Student: The target is phosphoribosyl-ATP pyrophosphatase from Pseudomonadota.

Target sequence: MSKNQLTLEELFALIQDKIARKEKNSYSYELAKEGVEKISRKIGEEALEVIIATFINDKKSSKKTRSDLIGEVCDLFYHSLVLLASQKIELSEIFLEFEKRNKKKK

Starting minibinder: QTLYERVEKFLNTKEIKKEFSEEARQFVLDLVESFENGDFDKFFSLLSKAENSEELAEAVALAFGNASKEKKREFFGEELNQ

Modelled complex:
């Protein structure tokens, strides 16, 4: 519970702002401008990298393999957020779907 | 440029060709290709083989770690420094 931790909600808001303002030299803006095919390709690449980093860390866990795995998961989350922002989907819509599915399990 | 083409370029650099056998480098390309084709049975079979070979495991880790991390570090640095 650190108030200094960047949350996914805060990161998403930052991404949305950079895209809306067409911020010069922003990776988020440039990626969104390039379009859905490029964003989707990045999602696939990050998924592969998460898989590989997971296997490496599971085989022999260390500070480095743990950090690498965390980094790849961060990259996957980041690109998923760019995808949502590019499609004008709010992060709250995602959390509502999670809640809906959780209620159905009950 | 596809992920396969980027990995292939990296694996064909002079330093990488000196460090890893042709077989190890081809193994990495087969791994990428199986993933891109959606042949996940083959993909995980190949990953399992890398668990039993230090050279293959190192080749996989290097191909995906170095090229990917340098690119990712650059864009996150810009996003987080704002």

Tutor: All structures and binding effects here are computed predictions, not experimental findings.

Student: What does F35L/F75V do, in binder helices 3 and 5?

Tutor: It is predicted to bind worse, so the starting design stays. Originally, binder Phe35 rests against target Leu48, and Phe75 against the target's Tyr27, Tyr78 and His79. Smaller side chains may fill these sites less well, but there is no reliable model of the new complex to check.

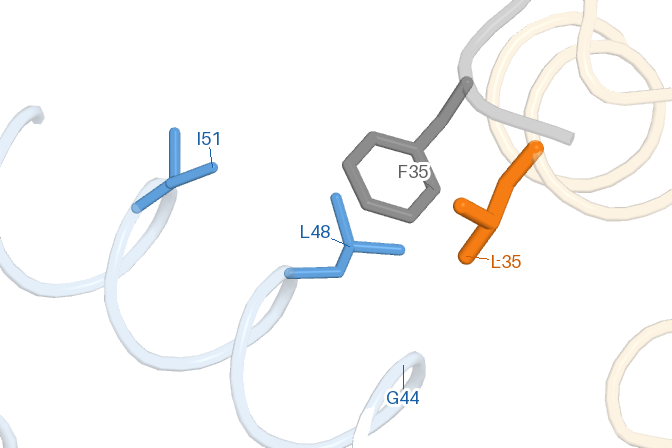
F35L, with the old side chain gray, the new one orange, and target Gly44, Leu48 and Ile51 blue. Here and below, any dashes link polar atoms that lie close in one sampled model; the description keeps to bonds found in a majority of the models.

Student: What about E51Q/F75I/F76Y/L80F, in helix 4, helix 5 and the tail loop?

Tutor: This is expected to help, and becomes the best design so far. Gln51 keeps a backbone hydrogen bond to target Lys59 and adds contact with Phe55. Ile75 still meets target Tyr27 and Tyr78. Tyr76, with its added hydroxyl, trades packing against target Tyr78 for a hydrogen bond to Asp75, while the larger Phe80 reaches target Leu11 and Leu14. Salt bridges also rearrange, and no single change can take the credit.

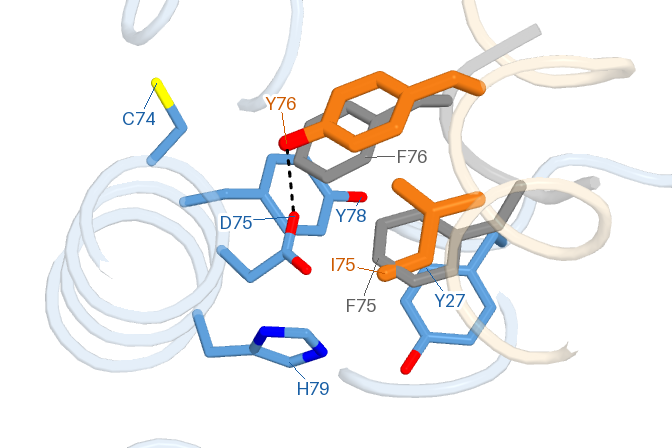
F75I/F76Y beside target Tyr27, Cys74, Asp75, Tyr78 and His79.

Student: And L31M, in helix 3?

Tutor: Predicted binding is about the same, so Leu31 stays. Leucine only grazes target Ile52, and methionine finds no lasting partner, which suggests this position contributes little here.

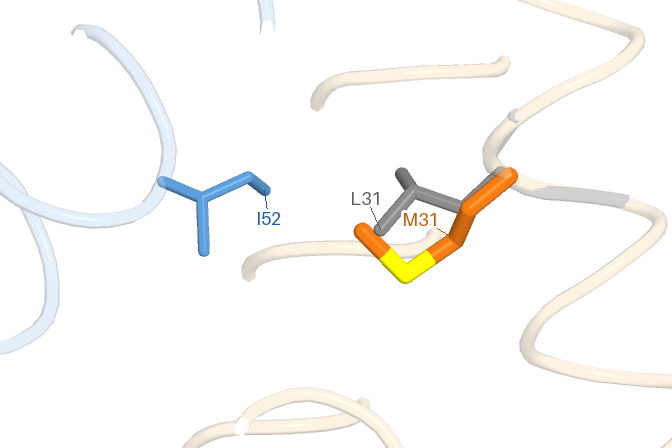
L31M near target Ile52.

Student: How does K72L fare, in helix 5?

Tutor: The design is predicted to bind more weakly and is dropped. Binder Lys72 lies against target Gly71, in an acidic stretch that may suit leucine poorly. That is only an inference, since the changed binder cannot be placed with confidence.

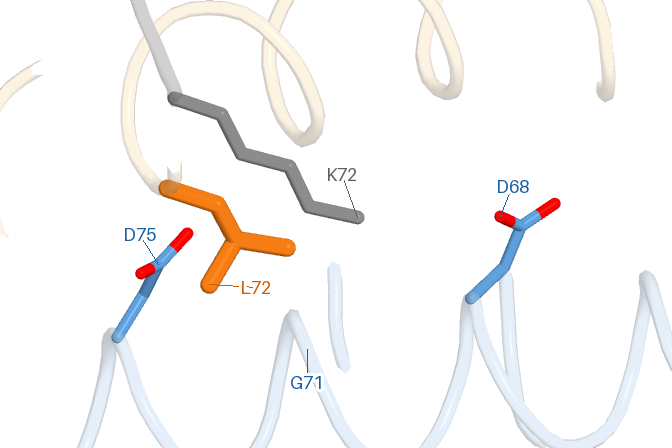
K72L with target Asp68, Gly71 and Asp75.

Student: What happens with F35M/L47W/E74A, across helices 3, 4 and 5?

Tutor: These are expected to hurt badly and are not kept. Beforehand, Phe35 touches target Ala47 and Leu48, Leu47 meets target Phe55, and Glu74 skims target Tyr27. Tryptophan might be too bulky, but without a dependable new pose the cause stays open.

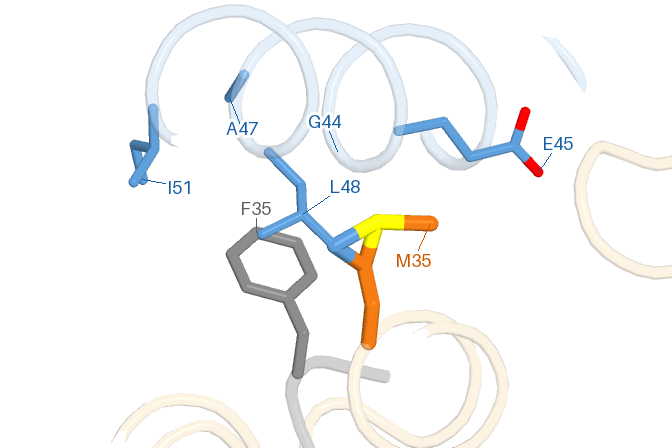
F35M among target Gly44, Glu45, Ala47, Leu48 and Ile51.

Student: And L3I/A57Y, in helices 1 and 5?

Tutor: The pair is predicted to bind more tightly and carries forward. Ile3 keeps leucine's contacts with target Glu45 and Leu48 and adds Glu49. Where Ala57 has no steady partner, tyrosine reaches target Ile56 and Lys59, plausibly covering more nonpolar surface. Binder Lys72 also regains salt bridges to target Glu72 and Asp75.

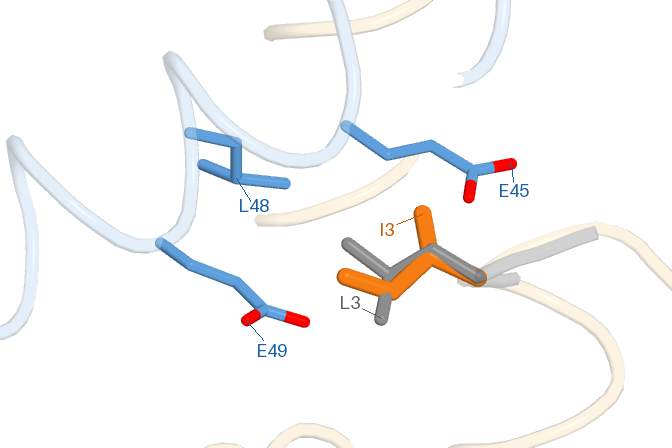
L3I beside target Glu45, Leu48 and Glu49.

Student: What does A50M do, in helix 4?

Tutor: It is expected to help, and joins the best design so far. Alanine makes no lasting contact, and methionine only brushes target Phe55 and Lys59, which hardly explains the gain. The effect may be indirect: binder Leu31 now meets target Ile52, and Tyr57 reaches target Lys60.

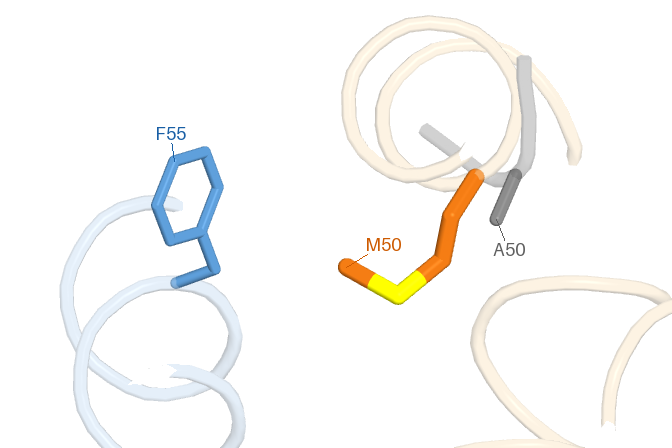
A50M near target Phe55.

Student: How about F35M/K72Y?

Tutor: Predicted binding hardly moves, and neither is kept. Met35 holds on to target Leu48 and swaps Ala47 for Ile52. Tyr72 loses lysine's salt bridges, and binder Ile3 loses contacts too. New packing elsewhere, such as binder Phe44 against target Ile51, may compensate.

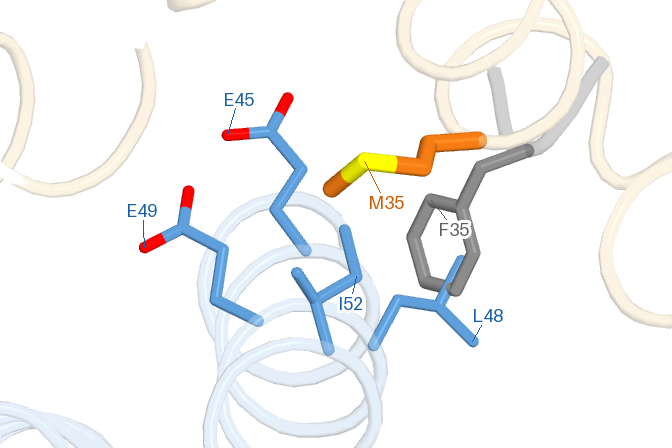
F35M with target Glu45, Leu48, Glu49 and Ile52, the old binder overlaid on the new pose.

Student: And Y57M/I75T, both in helix 5?

Tutor: The design is predicted to bind about as well, so Tyr57 and Ile75 remain. Met57 still lies along target Lys59 and Lys60 but leaves Ile56, and the small, polar Thr75 lets go of target Tyr27 and Tyr78. Binder Met50 and Tyr76 pick up target Ile56 and Tyr78 respectively, perhaps offsetting the losses.

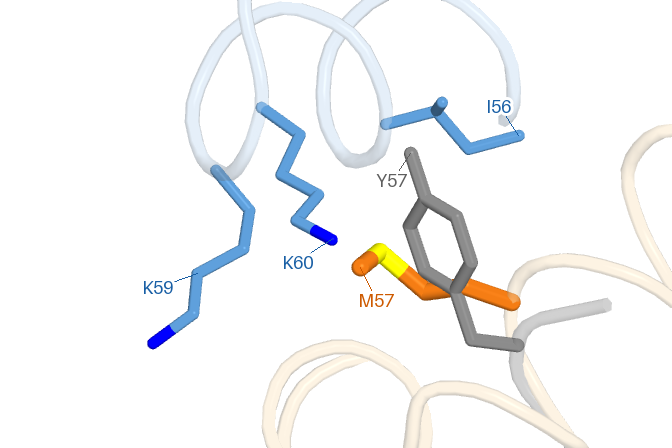
Y57M beside target Ile56, Lys59 and Lys60.

Student: What comes of Q51E/Y57K?

Tutor: It is predicted to bind far more weakly and is discarded. Glu51 still touches target Phe55 but loses Lys59 and sits near the negative Asp58. Lys57 keeps none of tyrosine's contacts with target Ile56, Lys59 and Lys60. Each change brings a charge toward like charges, so repulsion may add to the lost packing.

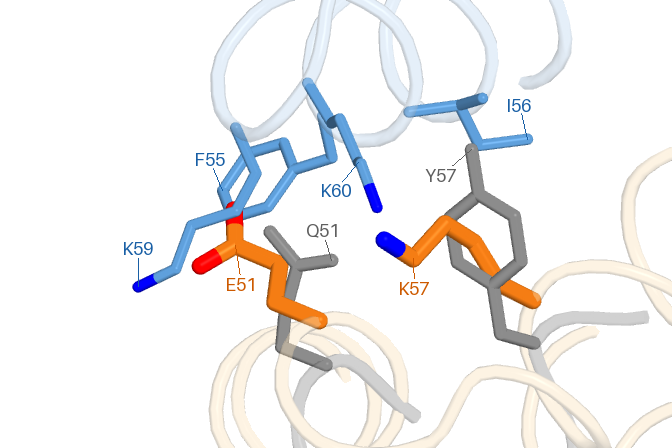
Q51E/Y57K with target Phe55, Ile56, Lys59 and Lys60.

Student: And L31Y/V60F, in helices 3 and 5?

Tutor: Expect these to hurt greatly; both are left behind. Leu31 sits against target Ile52, and Val60 lightly touches the same residue. Aromatic rings may overcrowd that spot, though no trustworthy pose emerges to show it.

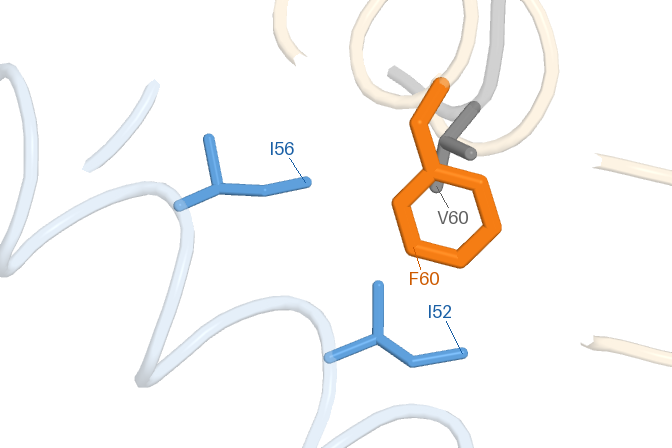
V60F near target Ile52 and Ile56.

Student: What about F43I/E79T/Q82K, in helix 4 and the tail?

Tutor: This design is predicted to bind much worse and is set aside. Ile43 loses phenylalanine's hold on target Leu48, Ile51 and Ile52. Thr79 gives up glutamate's hydrogen bonds to target Lys18, Ser26, Tyr27, Ser28 and Tyr78, touching Leu11 instead. Lys82 meets target Leu14, whereas glutamine skims Lys18 and Glu23. Both the nonpolar and the polar losses could matter.

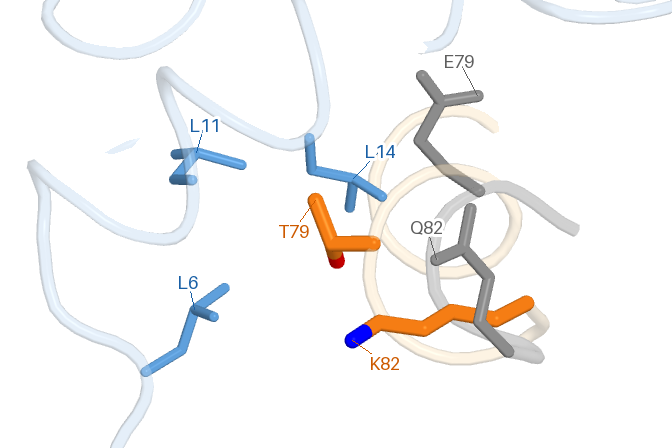
E79T/Q82K with target Leu6, Leu11 and Leu14, the old binder overlaid on the new pose.

Student: And T2V/L47H/E58D/F80V, spread along the binder?

Tutor: Together they are expected to hurt severely, so none is kept. Beforehand, Leu47 contacts target Phe55 and Phe80 covers target Leu11 and Leu14, while Thr2 and Glu58 make little or no contact. Lost hydrophobic packing is a reasonable guess, but the new complex is too uncertain to interpret.

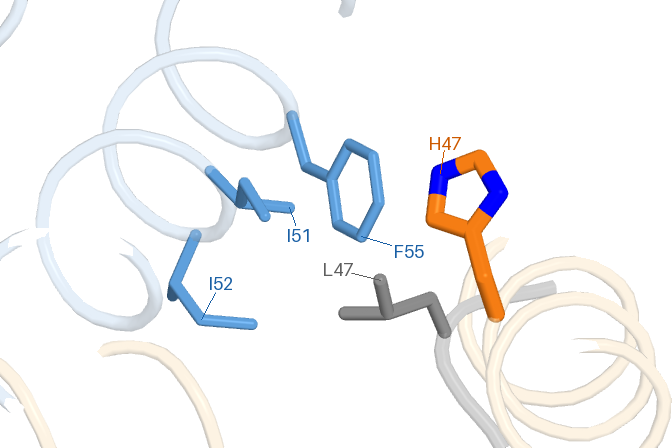
L47H beside target Ile51, Ile52 and Phe55.

Student: How does S68R/K72R/E79Q do, in helix 5 and the tail?

Tutor: It is predicted to bind better and becomes the best design so far. Serine's hydrogen bond to target Glu72 gives way to arginine salt bridges with Asp68 and Glu72. Arg72 keeps lysine's bridges and adds a hydrogen bond to the backbone of target Gly71. Long, positive side chains seem to suit this acidic patch. Gln79 leaves glutamate's hydrogen bonds for contact with target Leu11 and Tyr78, while binder Glu78 steps in at target Lys18 and Ser26. The gain comes despite binder Tyr76 losing its hydrogen bond and Phe80 its packing.

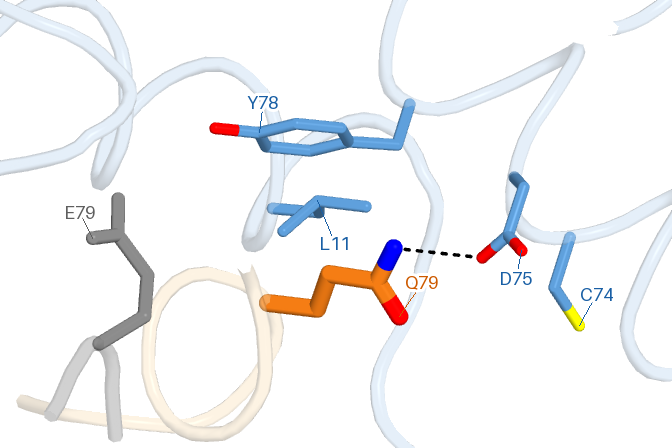
E79Q with target Leu11, Cys74, Asp75 and Tyr78, the old binder overlaid on the new pose.

Student: And T2S/E8R, in the opening loop and helix 1?

Tutor: This pair is expected to help and carries forward. Its own contacts do not explain why: Ser2 grazes target Lys42 and Glu45, much as threonine grazes Glu45, and position 8 has no steady partner either way. Binder Tyr4 newly settles against target Glu45 and Leu48, so helix 1 may shift.

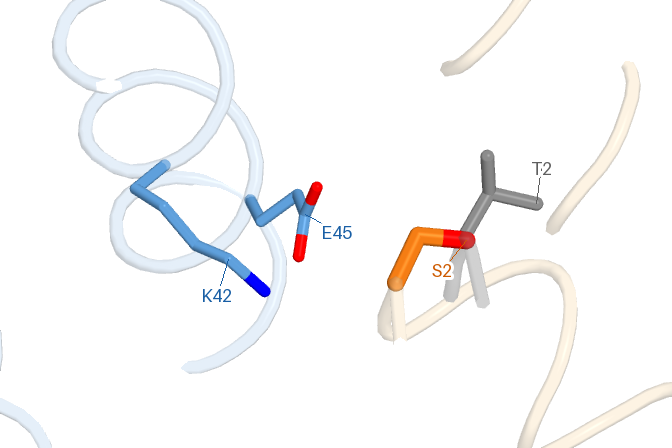
T2S near target Lys42 and Glu45.

Student: What does F44H do, in helix 4?

Tutor: It leaves predicted binding essentially unchanged, and Phe44 stays. Histidine loses the contact with target Phe55, which seems dispensable, perhaps because binder Leu47 and Gln51 also cover that ring.

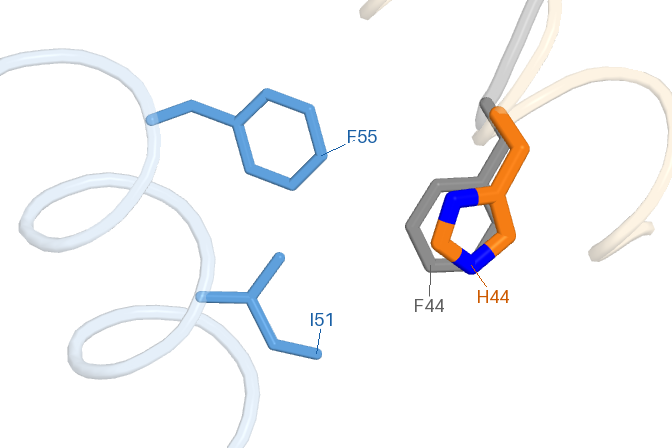
F44H beside target Ile51 and Phe55.

Student: And S2T/I3N, where helix 1 begins?

Tutor: The design is predicted to bind far worse and is not kept. Thr2 touches target Glu45 more firmly than serine does. Asn3 keeps the backbone hydrogen bond to target Glu45 and adds one to Glu49, but loses isoleucine's packing against Glu45, Leu48 and Glu49. Earlier designs tolerate Thr2, so that loss is the likelier cause, though it is not isolated.

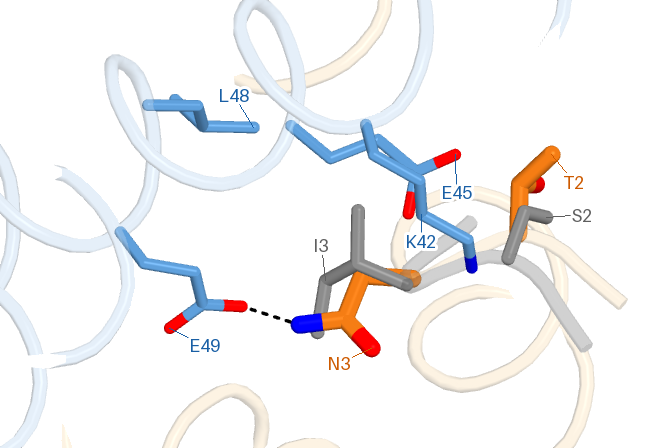
S2T/I3N with target Lys42, Glu45, Leu48 and Glu49.

Student: Which design is best overall?

Tutor: The one carrying T2S/L3I/E8R/A50M/E51Q/A57Y/S68R/K72R/F75I/F76Y/E79Q/L80F, which is predicted to bind far more tightly than the start.

Final sequence: QSIYERVRKFLNTKEIKKEFSEEARQFVLDLVESFENGDFDKFFSLLSKMQNSEELYEAVALAFGNARKEKRREIYGEQFNQ

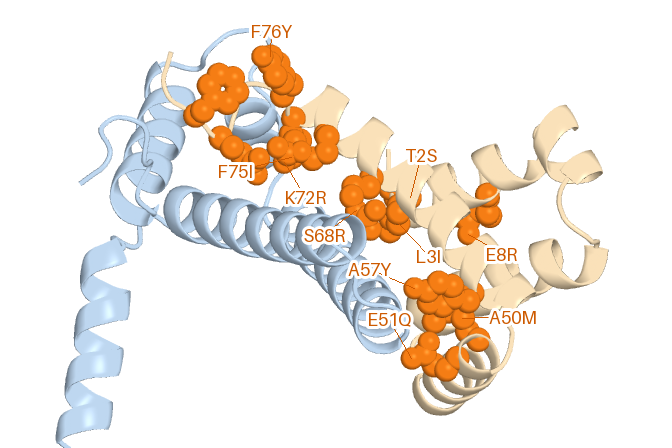
The final complex, with the target pale blue, the binder pale orange and side chains that differ from the start as orange spheres.

Student: What does this target want from a binder?

Tutor: The predictions favor a hydrophobic face over target Leu48, Ile51, Ile52 and Phe55, supplied by binder Ile3, Tyr4, Leu31, Phe35, Phe43, Leu47, Val60 and Phe64. Near target Lys59 they favor uncharged side chains with reach: Gln51, Tyr57 and Met50, the only change predicted to help on its own.

The acidic patch of target Glu46, Glu49, Asp68, Glu72 and Asp75 pairs with positive binder residues Arg68, Lys71 and Arg72, although one combination tolerates tyrosine at 72. Further along, binder Ile75 covers target Tyr27, and a tail glutamate, finally Glu78, hydrogen-bonds to target Ser26 through Ser28.

The predictions disfavor leucine at binder position 72. They also disfavor designs with polar residues at 3 or 47, a smaller side chain at 43, bulky rings at 31, 47 or 60, or charges at 51 and 57 that match nearby target charges. Those warnings come from combined changes, so each is less certain for any one position.